# Shaping a minibinder for a Rhizobium transmembrane protein

The target is a transmembrane protein from Rhizobium.

Target sequence: MRNILSSVGAAALLLSAVNSYAADLPAGAKKVTMEEFKAFADGKHVKVEILDLEKPLTADLVWSWKKGTITGKADVGGKMIDVKTKLTFRGDKACSNGKGEKPNCHFIYIDGDKFYEVRDDMKVHAISTVG

Starting binder sequence: QGNFSFSNSFLDNADEIMENPEAMKIFIDIFIFKEGKKGTKKQRKTVKKMARKLFSAGEISEEFFEEYIRKLEG

A model of the two together, with the target as the first chain:
């Protein structure tokens, strides 16, 4: 397995002449405001799959508007590692960052019991299942 | 894109990660993919220590070790 699987990702990007790059989202996924996102996810346990890595990383998280944090445990090679990031917002984007790090900000799309963190290039960063 | 949001959480738990070769491999791969030499000096030093530990334990080849170091130093 090569680092990045970049040939797969790069090939998908090279096909961007068609507008199917949004195909990483389900057809029914709907972009939401941060107020709608709060109503959907605040205080709930989610299982996240972070996809824009060589291998997906999973975690169990709680998004807390009251605390301004995203906290939980990430599964790193079968080892459950405590994670904590700051939750902030930029317009229609939800942002997270570790201590002393720049925010990572994404648009939020919702479909059913899932929300999608979507990059500026419309690629899916992460899928979270609520409940 | 920005940093990988969990990077400093993982580094705060470095001792726990270093007890598990699979966890070390996964974190090194994530860090290089998201940060590489753009990471802080402290972050890159810790990740190089993980790579050295894996190599010394025979968990990665010399070729992988040298490649990891190259991607962290430029």

All structures and binding outcomes described here are computed, not measured.

## Contacts along the binder's helices

Step 1 swaps F to Q at position 33, in the binder's helix 2, where the phenylalanine rests against target L53. Predicted affinity rises. Q33 keeps that contact, reaches target Y21 and forms hydrogen bonds to the backbone of target D52 and E54. Elsewhere, binder N3 gains a hydrogen bond to the backbone of target K102, and binder E19 a salt bridge to target K79. The loop's exposed backbone probably favors an amide, which can bond to it as a phenyl ring cannot. This variant becomes the running best.

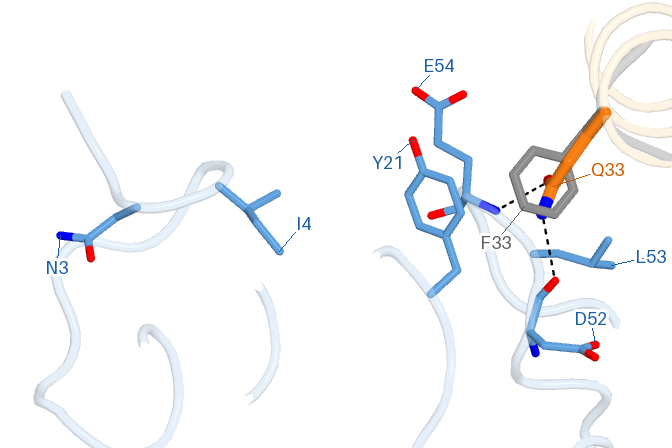
F to Q at position 33 beside target N3, I4, Y21, D52, L53 and E54, with the old side chain gray, the new one orange and the target's residues blue. Here and below, any dashes link polar atoms that lie close in one sampled model; the text counts only contacts that most of the models share.

Step 2 changes E to D at position 19, the helix 1 residue that pairs with target K79. Predicted affinity falls steeply, and the binder can no longer be placed reliably. Aspartate keeps the charge but is one carbon shorter, so it may not reach the lysine. E19 stays.

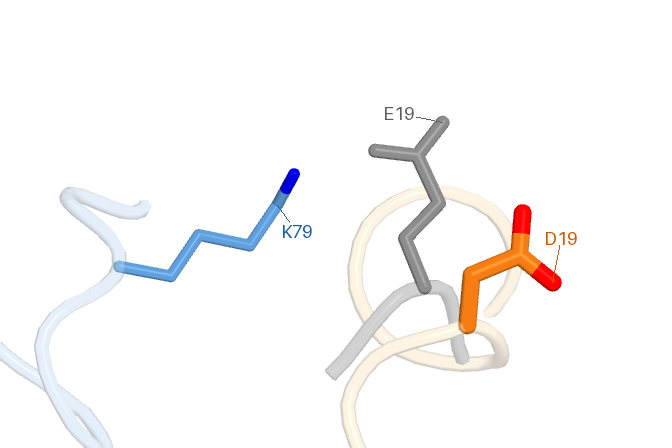
E to D at position 19, with target K79.

Step 3 tries Q to V at position 33, where glutamine meets target Y21 and L53 and bonds to the loop's backbone. The result is a fall in predicted affinity. V33 makes no lasting contact with the target. Short and nonpolar, it seems to lack both the reach and the hydrogen bonding that suit this site, and Q33 is kept.

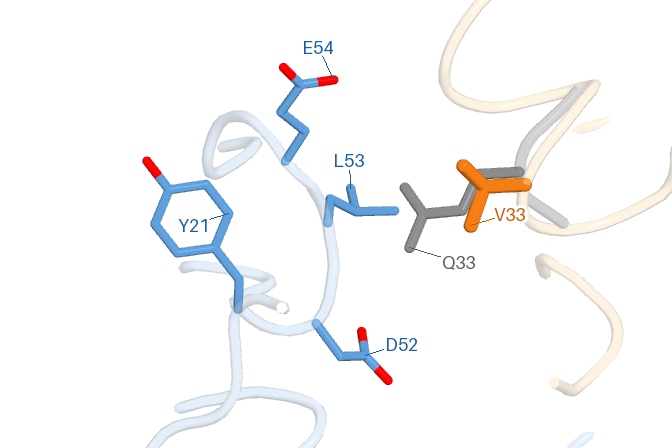
Q to V at position 33, with target Y21, D52, L53 and E54.

Step 4 swaps N to Y at position 13, in helix 1. The asparagine lies against target I81 and forms a hydrogen bond to the backbone of target D82. Predicted affinity falls sharply, with no dependable structure for the complex. A compact amide can pair with a strand's edge at close range, whereas tyrosine is probably too bulky to do so. The running best is unchanged.

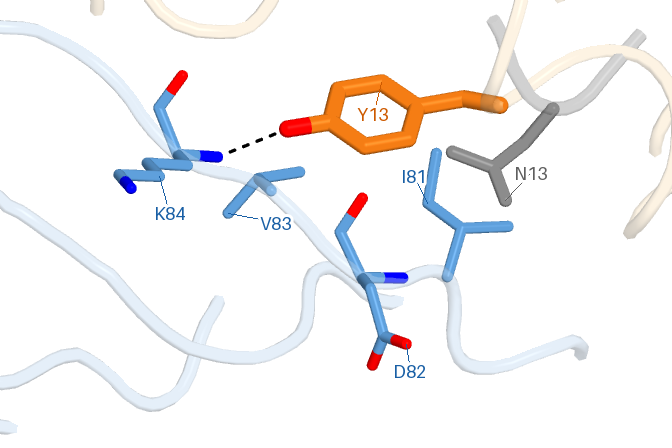
N to Y at position 13, with target I81, D82, V83 and K84.

## The binder's N-terminal loop and the start of helix 1

Step 5 changes Q to A at position 1, where the binder's tip only grazes target R119. A large fall in predicted affinity follows, and the binding arrangement becomes uncertain. So faint a contact does not explain the loss. Q1 remains.

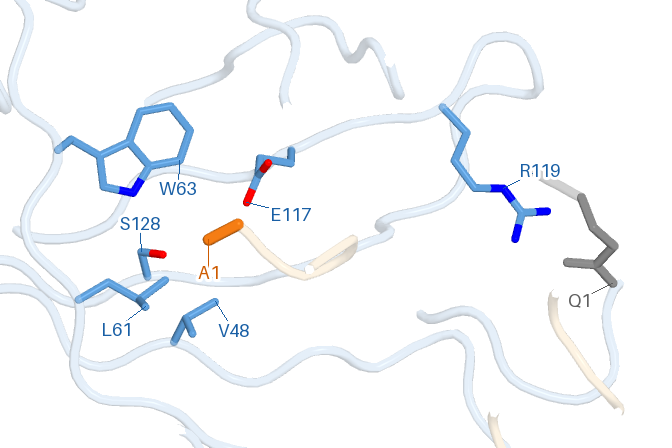
Q to A at position 1, overlaid on the earlier design's pose, with target V48, L61, W63, E117, R119 and S128.

Step 6 combines N to M at position 3 with E to Q at position 22. Binder N3 bonds to the backbone of target K102 and, through its own backbone, to target N104. Binder E22, in helix 2, touches target G77 and forms a salt bridge with target K55. Predicted affinity falls far below the running best, and no trustworthy placement emerges. Losing either the amide or the charge could be responsible, but the pairing hides which. Neither swap is kept.

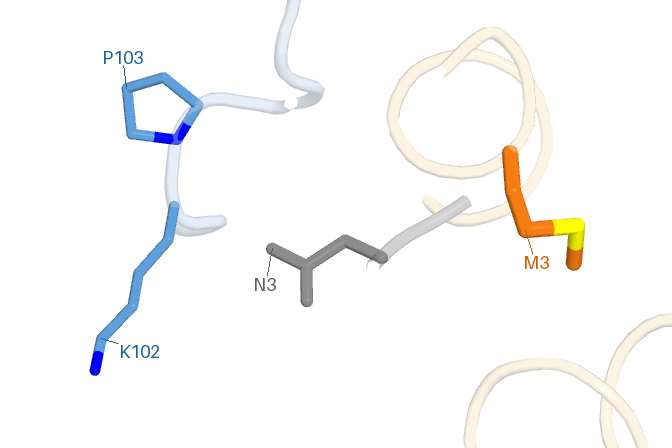
N to M at position 3, overlaid on the earlier design's pose, with target K102 and P103.

Step 7 tries F to Y at position 4, a loop residue nestled against target I50 and L57. Predicted affinity falls heavily, leaving the binder's position unresolved. Tyrosine adds only a hydroxyl, which suggests that this hydrophobic site lacks either room for it or a partner to replace the water it must shed. F4 stays.

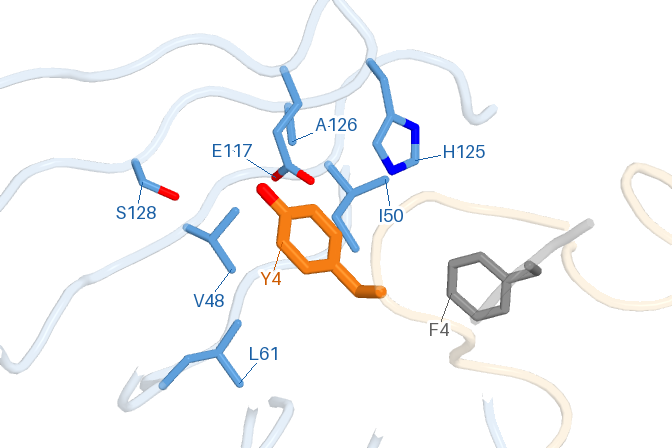
F to Y at position 4, overlaid on the earlier design's pose, with target V48, I50, L61, E117, H125, A126 and S128.

Step 8 pairs F to D at position 6 with Q to K at position 43. Binder F6 sits among target I50, L61, A74, V83 and T85, while binder Q43, in helix 3, brushes target E101. There is a steep fall in predicted affinity, and the complex cannot be modelled with confidence. Putting a charge into a largely hydrophobic patch is the likelier cause, though neither swap is tested alone. Both are dropped.

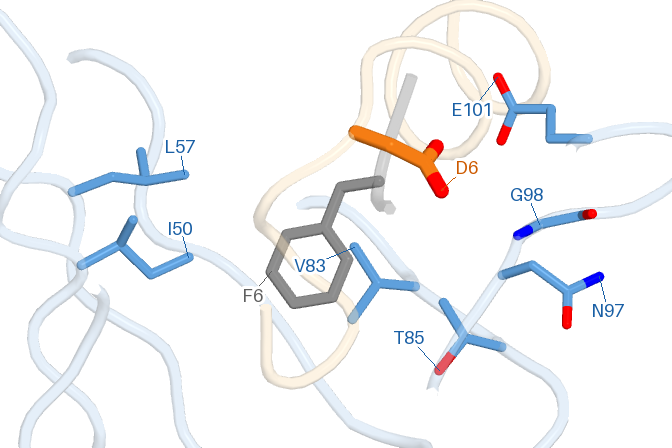
F to D at position 6, overlaid on the earlier design's pose, with target I50, L57, V83, T85, N97, G98 and E101.

Step 9 changes S to Q at position 5 and S to T at position 9. Binder S5 bonds to both the side chain and the backbone of target S96. Binder S9 touches target V83 and bonds to the backbone of target K84. Predicted affinity falls greatly, with no clear binding geometry. Both replacements are larger and may crowd these close hydrogen bonds, but their effects cannot be separated. Both serines remain.

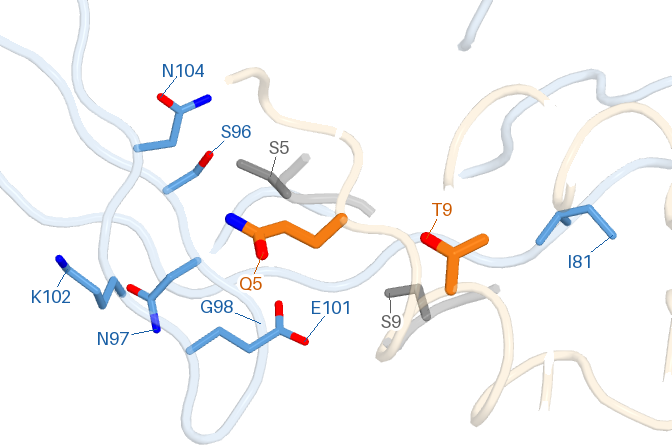
S to Q at position 5 and S to T at position 9, with target I81, S96, N97, G98, E101, K102 and N104.

Step 10 joins S to Y at position 7 with I to H at position 30. Binder S7 only skims target E101, whereas binder I30, in helix 2, presses against target L53 and L57. Predicted affinity falls sharply, and the binder's placement is in doubt. A polar imidazole may suit the leucines poorly, although the bulky tyrosine could also contribute. The pair is set aside.

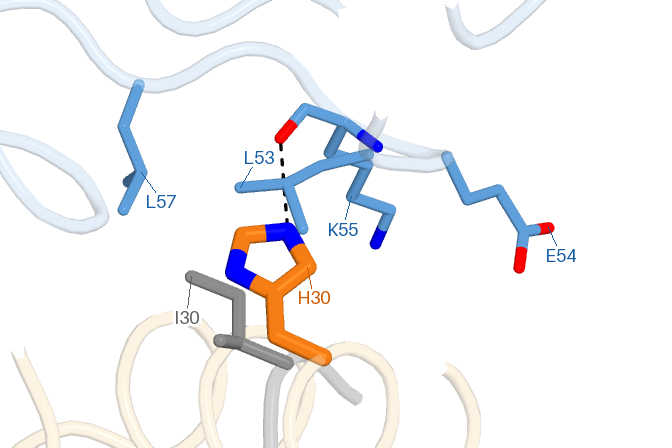
I to H at position 30, with target L53, E54, K55 and L57.

Step 11 swaps S to T at position 5, the loop residue bonded to target S96. Predicted affinity falls. T5 still bonds to the S96 side chain, and it also touches target T85 and bonds to target N104, but the bond to the S96 backbone is gone. Nearby, binder F6 loses contact with target A74, while the backbone of binder N8 gains a bond to target E101. The extra methyl group may shift the loop enough to outweigh the added contacts. S5 is retained.

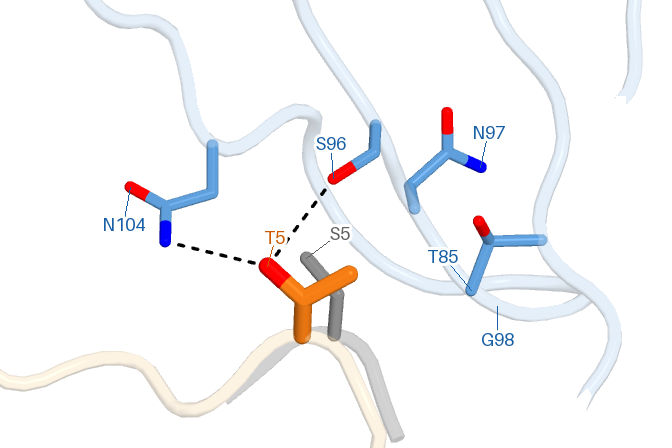
S to T at position 5, with target T85, S96, N97, G98 and N104.

Step 12 tries S to V at position 9, where serine meets target V83 and bonds to the backbone of target K84. The fall in predicted affinity is large, and no reliable complex results. Valine has no hydroxyl to make that bond, and its branched shape, shared with the threonine of step 9, may crowd the strand. The running best stands.

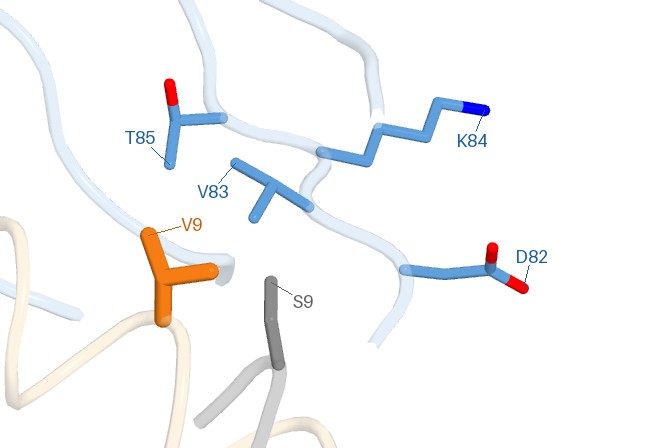
S to V at position 9, with target D82, V83, K84 and T85.

## Target V76 and the neighboring strand

Step 13 changes I to T at position 26, a helix 2 residue that leans on target V76. Predicted affinity rises strongly. T26 keeps that contact and also meets target G77. Farther away, binder K34 gains a bond to the backbone of target D52, and binder N3 touches target E101. The smaller, more polar side chain may let the helix settle better against the turn at G77; no hydrogen bond from T26 to the target is seen. The swap joins Q33 in the running best.

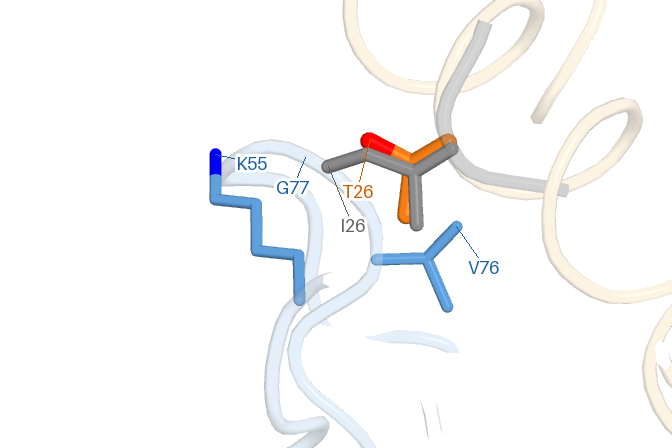
I to T at position 26, with target K55, V76 and G77.

Step 14 combines S to L at position 7 with N to S at position 20. Binder S7 makes glancing contact with target E101, as does binder N20, in the loop between the first two helices, with target G77 and K79. Predicted affinity rises. L7 and S20 remain peripheral, just reaching target E101 and G77 respectively. Binder F4 gains contact with target L53, while binder N3 and E35 draw away from target E101, the latter easing a like-charge approach. Leucine might steady helix 1, but the contacts give no clear explanation and neither swap can be credited alone. Both are carried forward.

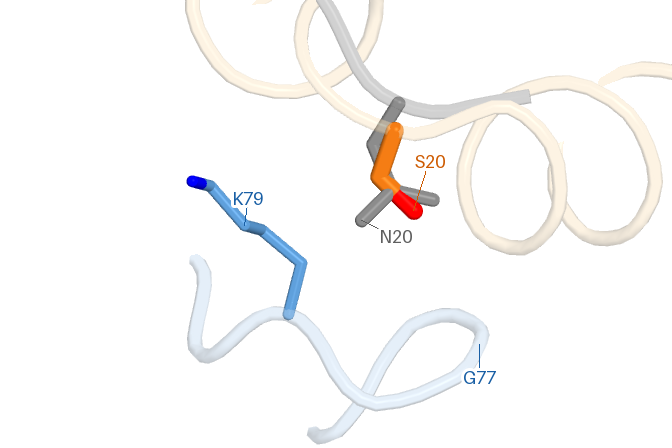
N to S at position 20, with target G77 and K79.

Step 15 swaps S to F at position 9, replacing the serine beside target V83 and the K84 backbone. Predicted affinity falls steeply. F9 spreads across target D82, V83 and K84, but the serine's hydrogen bond disappears, as does the one from binder N13 to the D82 backbone. A new bond from binder N8 to target E101 does not compensate. The ring probably props the helix away from the strand, in keeping with the other enlargements tried here. S9 stays.

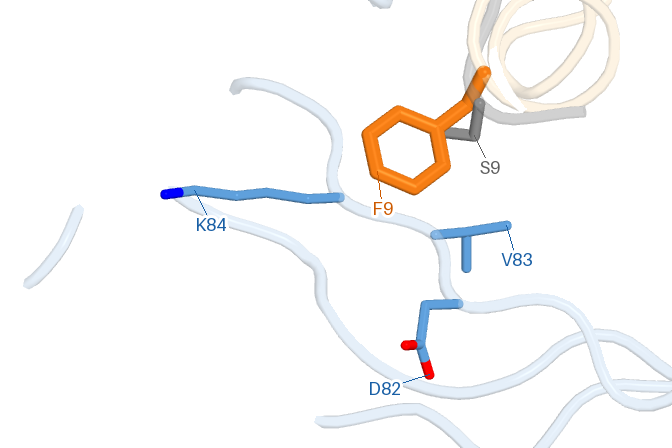
S to F at position 9, with target D82, V83 and K84.

Step 16 changes A to Y at position 23, where the alanine of helix 2 fits against target V76. Predicted affinity falls by a wide margin. Y23 lies against target G77 and K79 instead, and binder E16 loses contact with target I81, although binder N8 and K34 gain contacts elsewhere. The space beside V76 apparently holds a methyl group but not a ring. A23 is kept.

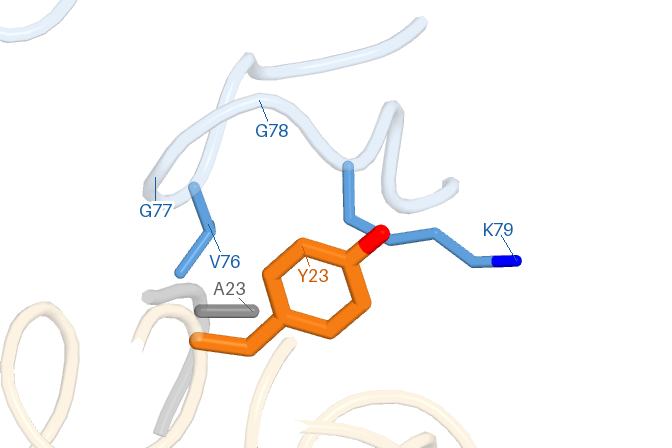
A to Y at position 23, with target V76, G77, G78 and K79.

## The whole interface

The best design of the series is that of step 14, with predicted affinity far above the start. It carries S to L at position 7, N to S at position 20, I to T at position 26 and F to Q at position 33.

Final binder sequence: QGNFSFLNSFLDNADEIMESPEAMKTFIDIFIQKEGKKGTKKQRKTVKKMARKLFSAGEISEEFFEEYIRKLEG

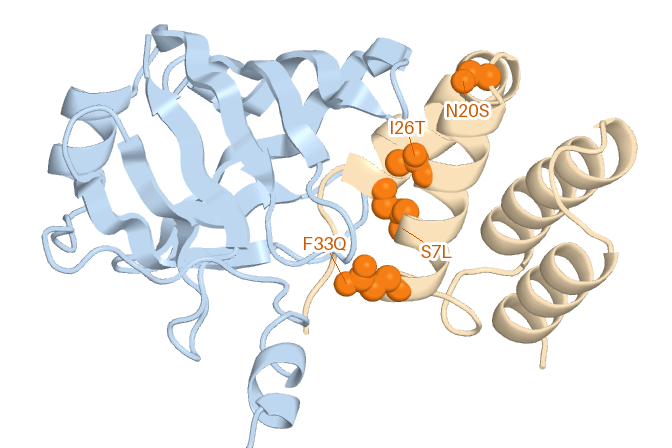
The final complex, with the target pale blue, the binder pale orange and the side chains that differ from the start as orange spheres.

The predictions favor a hydrophobic center, with binder F4, F6, F10 and I30 covering the target surface around I50, L53, L57, A74 and V83. The evidence is most direct for F4, since F6 and I30 are changed only in pairs and F10 is never varied. Beside target V76, the favored binder side chains are small: alanine at 23 and threonine at 26.

Around that center, the predictions favor polar groups sized to meet the target's backbone: binder S5 at target S96, binder S9 and N13 at target K84 and D82, and binder Q33 at target D52 and E54. Glutamate is preferred to aspartate at position 19, facing target K79. Binder Q1 and the pair L7 and S20 are also favored, for less evident reasons.

The changes to avoid, on these predictions, are polar or charged groups in the hydrophobic center, added bulk at positions 5, 9, 13 and 23, and swaps that give up a hydrogen bond to the target's backbone in exchange for broader contact.